# Shaping a minibinder against a hydrogenase maturation protease

The site on this hydrogenase maturation protease from Methanosarcinaceae poses a problem of mixed chemistry. Leucine, isoleucine and valine side chains lie beside acidic groups, an arginine and a threonine, so a binder has to cover nonpolar surface without stranding polar groups. All structures and outcomes here are inferred by computation, and none is measured.

Target sequence: MVSQKTIRIMGCGNLWMGDDGVGIHTVEKLTAMKDKLEGGIPVSDPFFSDFPELSLDSLFYLKEVDILDAGVSGLDMLCFLEGFDKIIIIDALKSDQNLGAILRIKGEDLLDGEGVGKMMSSHDVSVPTVLGIAREVQGLPEIVVYGVEIQKHPDEVNLTTDMSPEVEAAIDRLIPLVLDEIRKDLTD

Starting binder: SRKERLERYFRQIKSPDMGLQALMLVNAVFRDDPEFIERLPAILREQNPGTDFGLDPDGDRPVARPA

Co-folded model of the target and the binder:
Amino acid sequence: MVSQKTIRIMGCGNLWMGDDGVGIHTVEKLTAMKDKLEGGIPVSDPFFSDFPELSLDSLFYLKEVDILDAGVSGLDMLCFLEGFDKIIIIDALKSDQNLGAILRIKGEDLLDGEGVGKMMSSHDVSVPTVLGIAREVQGLPEIVVYGVEIQKHPDEVNLTTDMSPEVEAAIDRLIPLVLDEIRKDLTD
Amino acid sequence: SRKERLERYFRQIKSPDMGLQALMLVNAVFRDDPEFIERLPAILREQNPGTDFGLDPDGDRPVARPA
């Protein structure tokens, strides 16, 4: 008997620091979608029509994955990695991309240091630093990071849950990408 | 190496609370190499001036105190 891959989607960031909340807002939307599907709301409901490029067959698999609002967890994140074959992290990053750009980064590429911008998930410790320590202490499951480009450092914003229009629009593009990834993971 | 990668990650930690958590995790795994374990508080003190990282003399537990 072959068990199904266990997947967690984890949103990182600070909901109250503008664009740094993009990971949290994304998992809040994914949780709302999952709750509606588990409650019997049909995929034809207008709620689901607001996500461009959404593959409706990908929605089927959302009920099979765990979704976590990890917030600004720092090294507590290590506990959130346990028990899963794959972790999909959603977070803000700063790089040389346009505001709202979406980058998919494999965990090994992130930790081995060559091609991505600074992750913006915590005031104290970045996601790559946390994952690097986790790898050396306990090992890692498969890690994929979906980063959304932001331009302001979290320390540069007033308290708000509001995001830049570009970052807000990125969430609607990001959700179909994440759903398609879990569909592929669970049908392989 | 594994220890060199950990030292690099420790240089990224700018929080006394996170520094203490990282010491507790790494100390549990690397307790058979006290020379390595003793280097990590020095790295954290460089990154977090005003906090004195070390070991509890009686219990070999990591501690962080105002400097």

The binder has 67 residues, and every residue named here with a higher number belongs to the target. In the starting model, binder helix 1 lies along the target helix bearing Thr129, Gly132, Ile133, Arg135 and Glu136. The following loop meets target Asp124, and helix 2 reaches target Leu75, Leu78, Val125 and Val137. Each mutant is made from the running best, initially the starting binder, and compared with it.

## 1. Lys14 and Asn48

When Lys14 to Gly and Asn48 to Leu are modeled, the complex is destabilized. Loop residue Lys14 only grazes target Asp124, and neither new residue makes a steady contact. The pose shifts, with Leu6 trading target Ile133 for Val137, but the local contacts do not explain why. Neither change is kept.

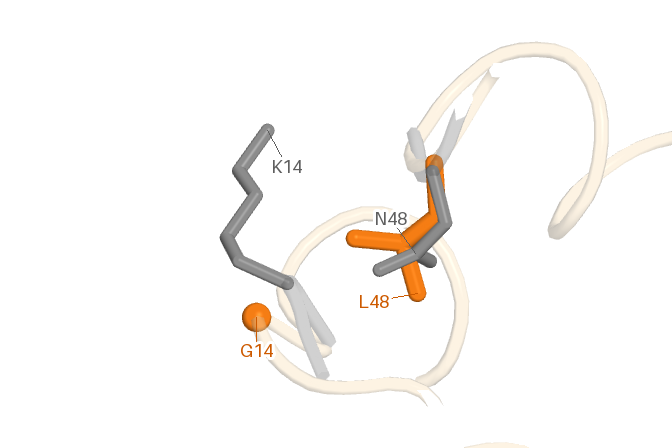
Lys14 to Gly and Asn48 to Leu, old binder laid onto the new pose, with old side chains gray, new ones orange and target residues blue when near enough to draw (none here). Dashes in these pictures mark polar contacts in a single prediction; the text follows the consensus of the predictions, so the two can differ.

## 2. Tyr9, Ser15 and Met18

Tyr9 to Lys, Ser15 to Asp and Met18 to Ala leave predicted affinity about as it is. Lys9 keeps the contact with target Gly132 but gives up tyrosine's packing on Thr129 and Ile133 and its hydrogen bond to Arg135. Asp15 puts like charge near target Asp124, while Ala18 still touches Val125. A new hydrogen bond from Gln12 to target Thr129 may compensate. The running best stands.

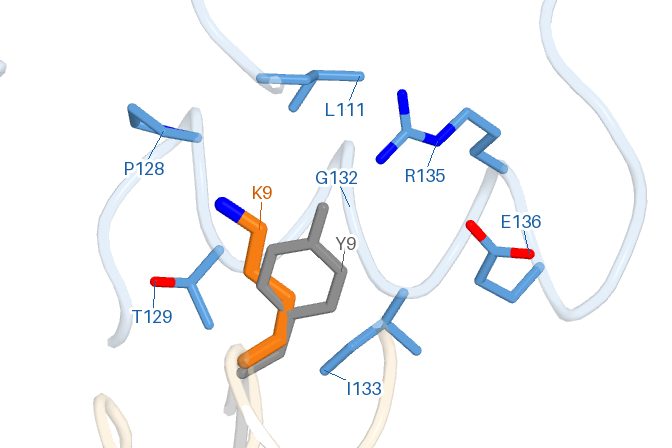
Tyr9 to Lys, with target Thr129, Gly132, Ile133 and Arg135.

## 3. Leu6, Tyr9 and Ser15

With Leu6 to Arg, Tyr9 to Gln and Ser15 to Lys applied, predicted binding is greatly reduced. No reliable pose emerges, and the mutant is dropped. Leu6 normally rests on target Ile133 and Glu136, so arginine may bring charge to a spot that needs nonpolar cover, though the other changes could contribute.

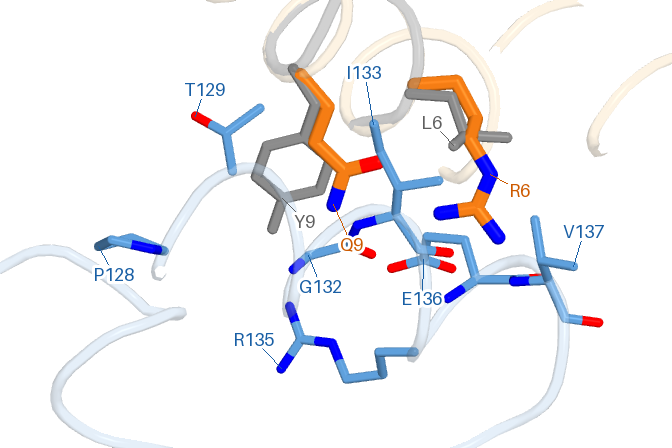
Tyr9 to Gln and Leu6 to Arg, laid onto the earlier pose beside target Gly132, Ile133 and Glu136.

## 4. Met18, Ala22 and Leu25

With Met18 to Phe, Ala22 to Leu and Leu25 to Gln, the modeled association seems to deteriorate. The pose is uncertain, so any explanation is tentative. Two bulkier side chains may crowd helix 2 near target Val125, Leu75 and Ile133, while a polar amide replaces the leucine that covers Leu78. None is retained.

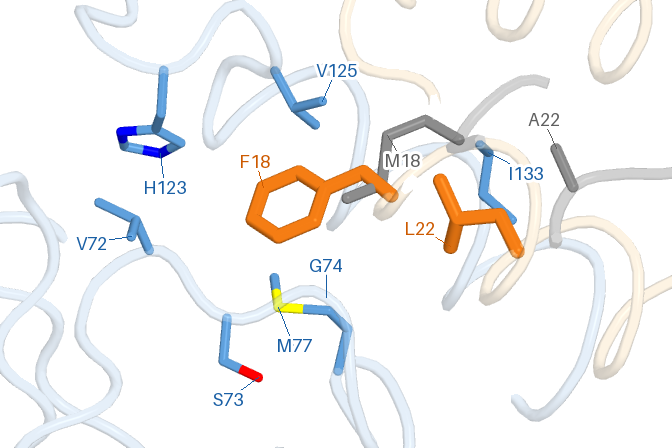
Met18 to Phe and Ala22 to Leu, with target Gly74, Met77, Val125 and Ile133.

## 5. Tyr9, Gln12 and Met24

When Tyr9 to Lys, Gln12 to Glu and Met24 to Glu are modeled, the complex is stabilized. Lys9 again packs only on target Gly132. Where Gln12 simply rested on target Thr129, Glu12 forms a hydrogen bond, a good use of a carboxylate beside a hydroxyl. Position 24 has no steady contact either way, and Met18 gains target Leu75. The credit cannot be divided, and all three changes enter the running best.

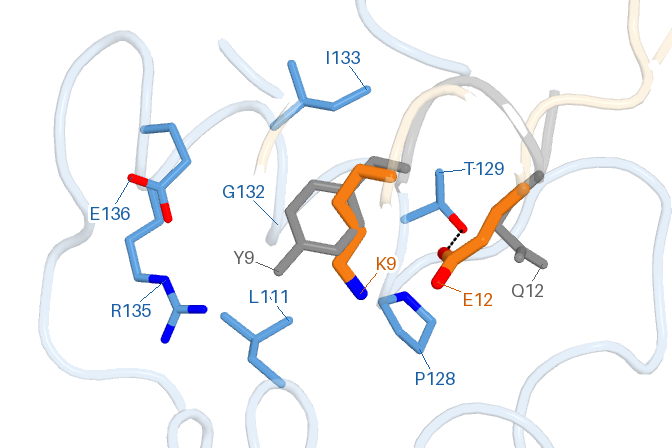
Tyr9 to Lys and Gln12 to Glu, with target Thr129, Gly132 and Arg135.

## 6. Glu12 and Gln21

Glu12 to Thr and Gln21 to Leu sharply weaken predicted affinity, leaving no dependable pose. In the running best, Glu12 hydrogen-bonds to target Thr129, and Gln21 both packs on Leu75 and hydrogen-bonds to Asp76. Threonine may be too short for the first job, and leucine has no polar group for the bond to Asp76. Both are discarded.

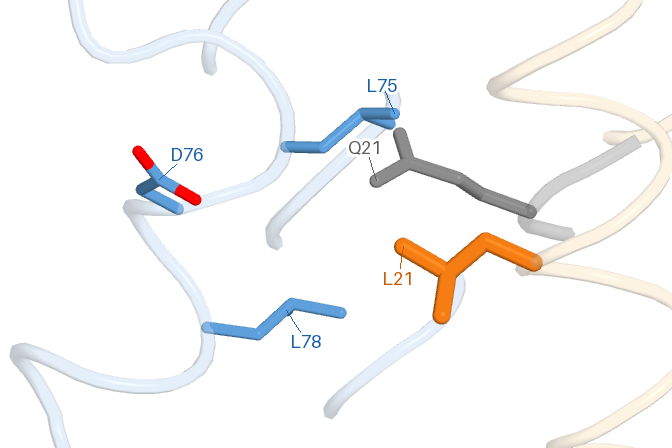
Gln21 to Leu, with target Leu75, Asp76 and Leu78.

## 7. Glu12 and Leu25

With Glu12 to Asn and Leu25 to Trp applied, binding is predicted to fall steeply. Leu25 now sits against target Val137, and tryptophan extends that contact to Leu75 and Leu78. The shorter Asn12 touches target Thr129 without the hydrogen bond. The lost bond or an awkwardly large ring could be responsible, and the broader packing does not save the mutant.

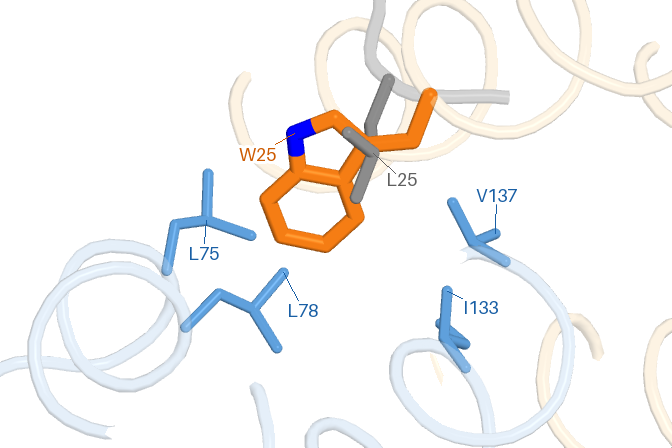
Leu25 to Trp, with target Leu75, Leu78, Ile133 and Val137.

## 8. Leu25 and Val29

With Leu25 to Gln and Val29 to Gln, the computed association seems to weaken. Gln25 packs on target Leu78 instead of Val137, and position 29 still only brushes Val137. Amides probably suit this nonpolar patch poorly. Arg2 gains a salt bridge to target Glu136 and Phe10 gains packing on Ile133, but the running best stays ahead.

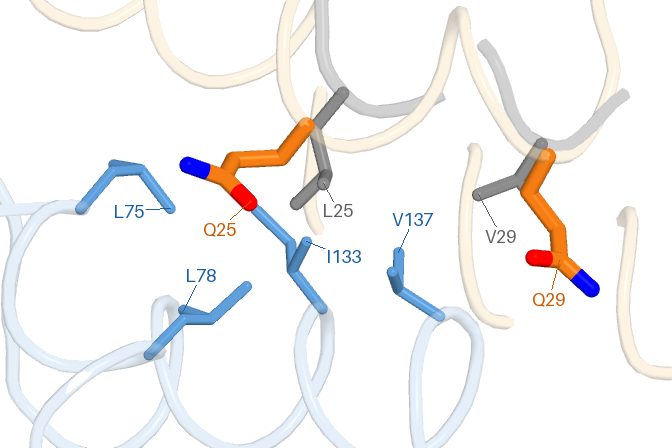
Leu25 to Gln and Val29 to Gln, with target Leu75, Leu78 and Val137.

## 9. Arg5, Leu6 and Met18

When Arg5 to Ala, Leu6 to Phe and Met18 to Asn are modeled, the complex is strongly destabilized and its pose is unreliable. Alanine cannot make Arg5's salt bridge to target Glu136. Phenylalanine may fit poorly against Ile133, and asparagine puts a polar group where Met18 meets target Leu75, Thr129 and Val130. The set is dropped.

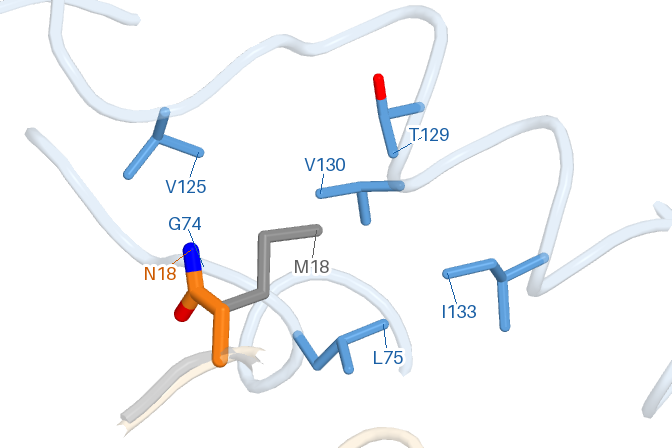
Met18 to Asn, laid onto the earlier pose beside target Leu75, Val125, Thr129 and Val130.

## 10. Arg2 and Arg5

Arg2 to His and Arg5 to Glu greatly weaken predicted affinity, with no credible pose. Both arginines engage target Glu136, Arg2 through a hydrogen bond to its backbone and Arg5 through the salt bridge. Glutamate might suit neighboring Arg135 but would repel Glu136, and histidine has less reach than arginine. Both arginines stay.

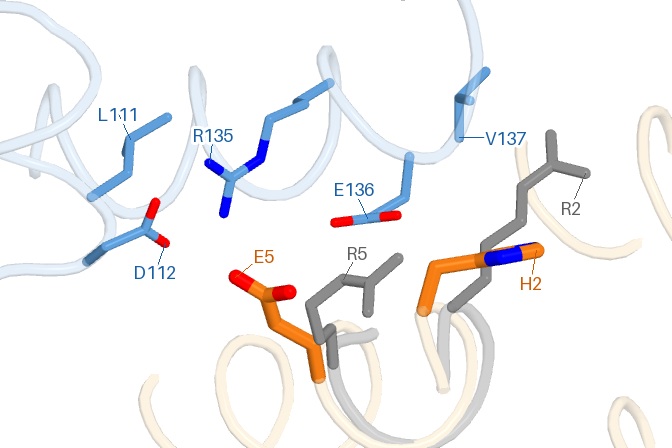
Arg5 to Glu and Arg2 to His, laid onto the earlier pose beside target Arg135 and Glu136.

## 11. Arg2 and Glu12

With Arg2 to Lys and Glu12 to Ala applied, expected binding is much reduced, and the binder cannot be placed reliably. Lysine keeps the charge but may not reproduce arginine's hydrogen bond to the backbone of target Glu136. Alanine has no side-chain partner for Thr129. Either could account for the loss, and neither is kept.

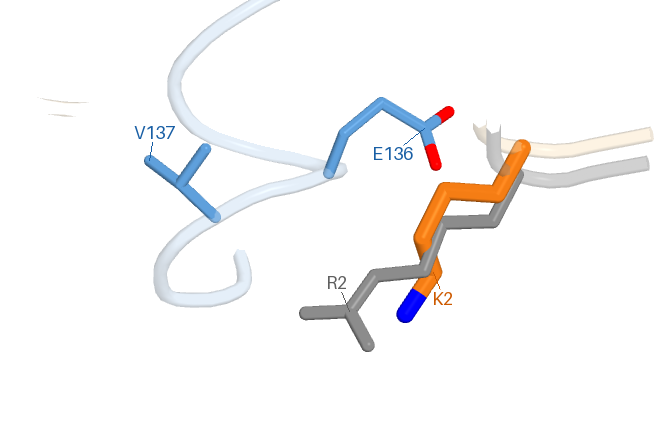
Arg2 to Lys, with target Glu136 and Val137.

## 12. Arg2, Arg5 and Leu25

With Arg2 to Lys, Arg5 to Gly and Leu25 to Ser, the modeled association seems to deteriorate badly, again without a trustworthy pose. Both arginines at target Glu136 are gone, glycine may loosen helix 1, and serine offers little cover for Val137. The running best is unchanged.

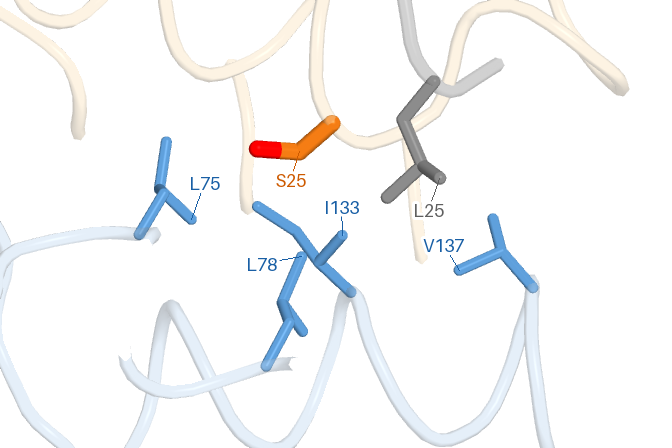
Leu25 to Ser, with target Leu75, Leu78 and Val137.

## 13. Phe10 and Gln47

When Phe10 to Leu and Gln47 to Ala are modeled, the complex gains stability. Leu10 just reaches target Ile133, where phenylalanine had no steady contact, and position 47 in helix 3 has none before or after. So light a touch hardly explains the gain, which may arise within the binder's fold. Both changes join the running best.

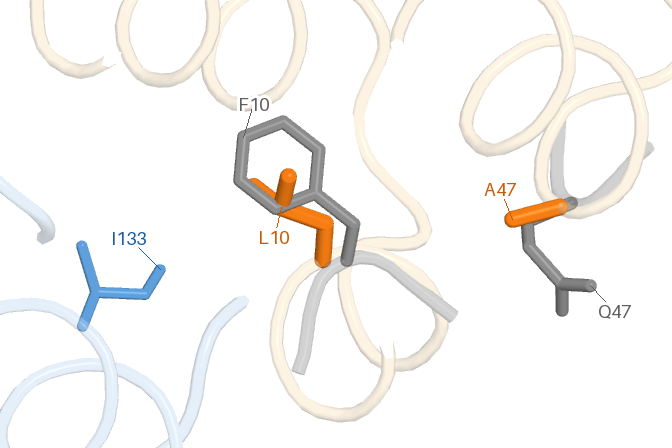
Phe10 to Leu and Gln47 to Ala, with target Ile133.

## 14. Ser15, Met18 and Pro66

Ser15 to Asp, Met18 to Ala and Pro66 to Ala leave predicted affinity essentially unchanged. Asp15 loses serine's packing on target Asp124 and only skims Val125. Ala18 trades methionine's packing on Val125 for faint contact with it and Leu75, while strand position 66 makes no steady contact. Val29 settles onto target Val137, perhaps offsetting the losses. The mutant is not adopted.

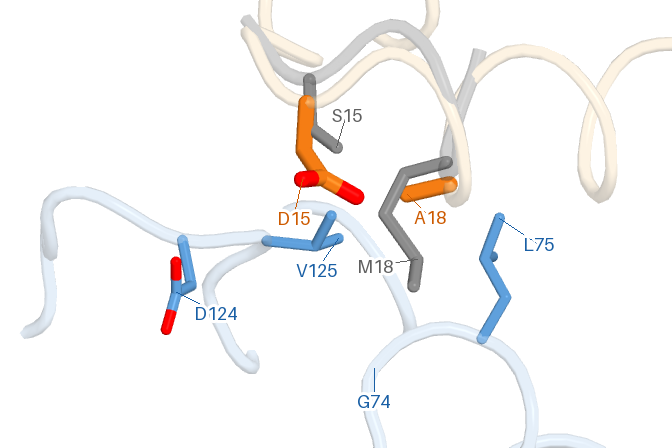
Met18 to Ala and Ser15 to Asp, with target Leu75, Asp124 and Val125.

## 15. Arg2, Ile13 and Phe30

With Arg2 to His, Ile13 to Leu and Phe30 to Arg applied, predicted binding drops sharply. The binder takes a different pose. His2 leaves target Glu136 for Asp76 and Cys79, Leu13 moves from Val125 to Ile133, Glu136 and Val137, and position 30 loses its faint contact with Glu136. Losing Arg2's backbone hydrogen bond may help release the original orientation. Nothing carries forward.

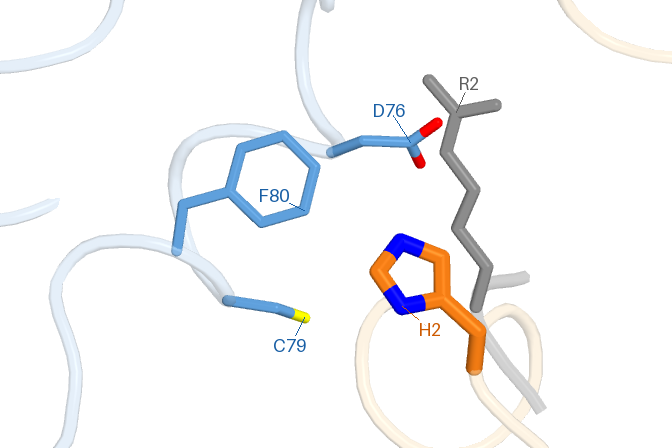
Arg2 to His, old binder laid onto the new pose, with target Asp76, Cys79 and Phe80.

## 16. Lys14, Met18 and Ala28

With Lys14 to Gly, Met18 to Ala and Ala28 to Pro, the computed association seems to improve. Gly14 grazes target Asp124 as lysine did, Ala18 replaces packing on Val125 with light touches there and at Leu75 and Asp124, and Pro28 has no steady contact. Val29 takes over target Val137 from Leu25. Gly14 and Ala18 have each appeared without a gain, so Pro28 or the combination may reseat helix 2. All three enter the running best.

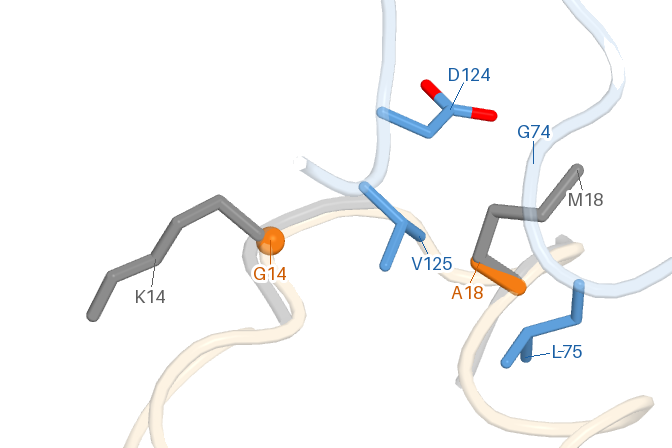
Met18 to Ala and Lys14 to Gly, with target Leu75, Asp124 and Val125.

## 17. Arg5, Leu10 and Val26

When Arg5 to Ala, Leu10 to Ser and Val26 to Pro are modeled, the complex is severely destabilized and has no convincing pose. The salt bridge to target Glu136 is removed, and the side chains lightly touching Ile133 and Val137 are replaced. Proline at this point may also distort helix 2. The mutant is set aside.

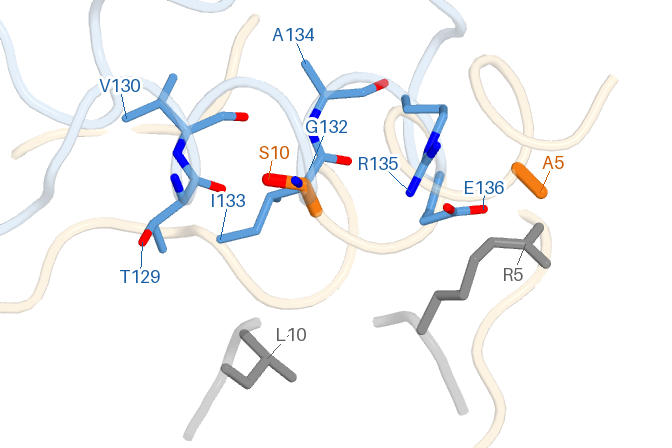
Leu10 to Ser and Arg5 to Ala, laid onto the earlier pose beside target Ile133, Arg135 and Glu136.

## 18. Glu12, Val29 and Gly59

Glu12 to Gln, Val29 to Ala and Gly59 to Glu weaken predicted affinity. Gln12 keeps the hydrogen bond to target Thr129 but not the packing, although Lys9 gains contact there. Ala29 still meets Val137, and loop position 59 has no steady contact. A neutral bonding partner and less nonpolar cover may each cost something. The changes are not kept.

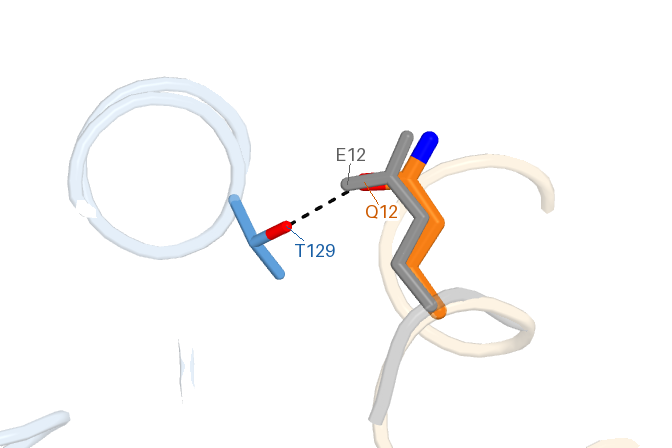
Glu12 to Gln, with target Thr129.

## What this target wants

The overall best is mutant 16, which carries Lys9, Leu10, Glu12, Gly14, Ala18, Glu24, Pro28 and Ala47. It is predicted to bind far better than the start, with a confidently modeled interface.

Final binder: SRKERLERKLREIGSPDAGLQALELVNPVFRDDPEFIERLPAILREANPGTDFGLDPDGDRPVARPA

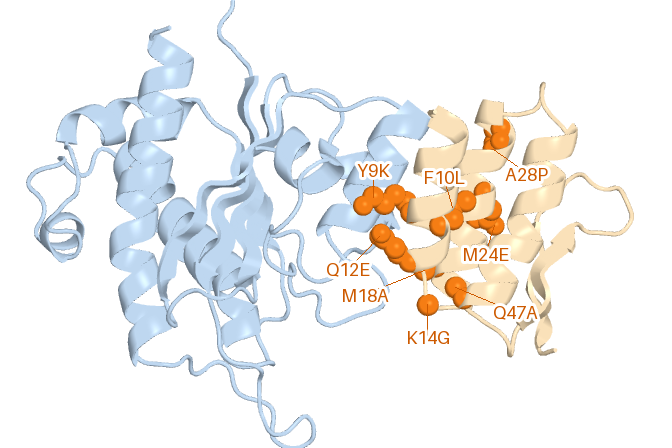
The whole final complex, target pale blue and binder pale orange, with side chains that differ from the start as orange spheres.

Because the changes come in groups, preferences at single positions remain inferences. On helix 1, the predictions favor Arg2 and Arg5 at target Glu136, one bonding to its backbone and the other pairing with its charge. They also favor an aliphatic Leu6 on Ile133 and a carboxylate at position 12 long enough to reach Thr129. Lysine suffices at position 9, over Gly132.

In the loop, Ser15 hydrogen-bonds to target Asp124, although aspartate is tolerated. On helix 2, the predictions favor Gln21 spanning target Leu75 and Asp76, with moderately sized nonpolar side chains at positions 25 and 29 on Leu78 and Val137. Position 18 can be as small as alanine.

The predictions argue against replacing either arginine, shortening Glu12, putting charge or a ring at position 6, or putting polar groups or tryptophan at position 25.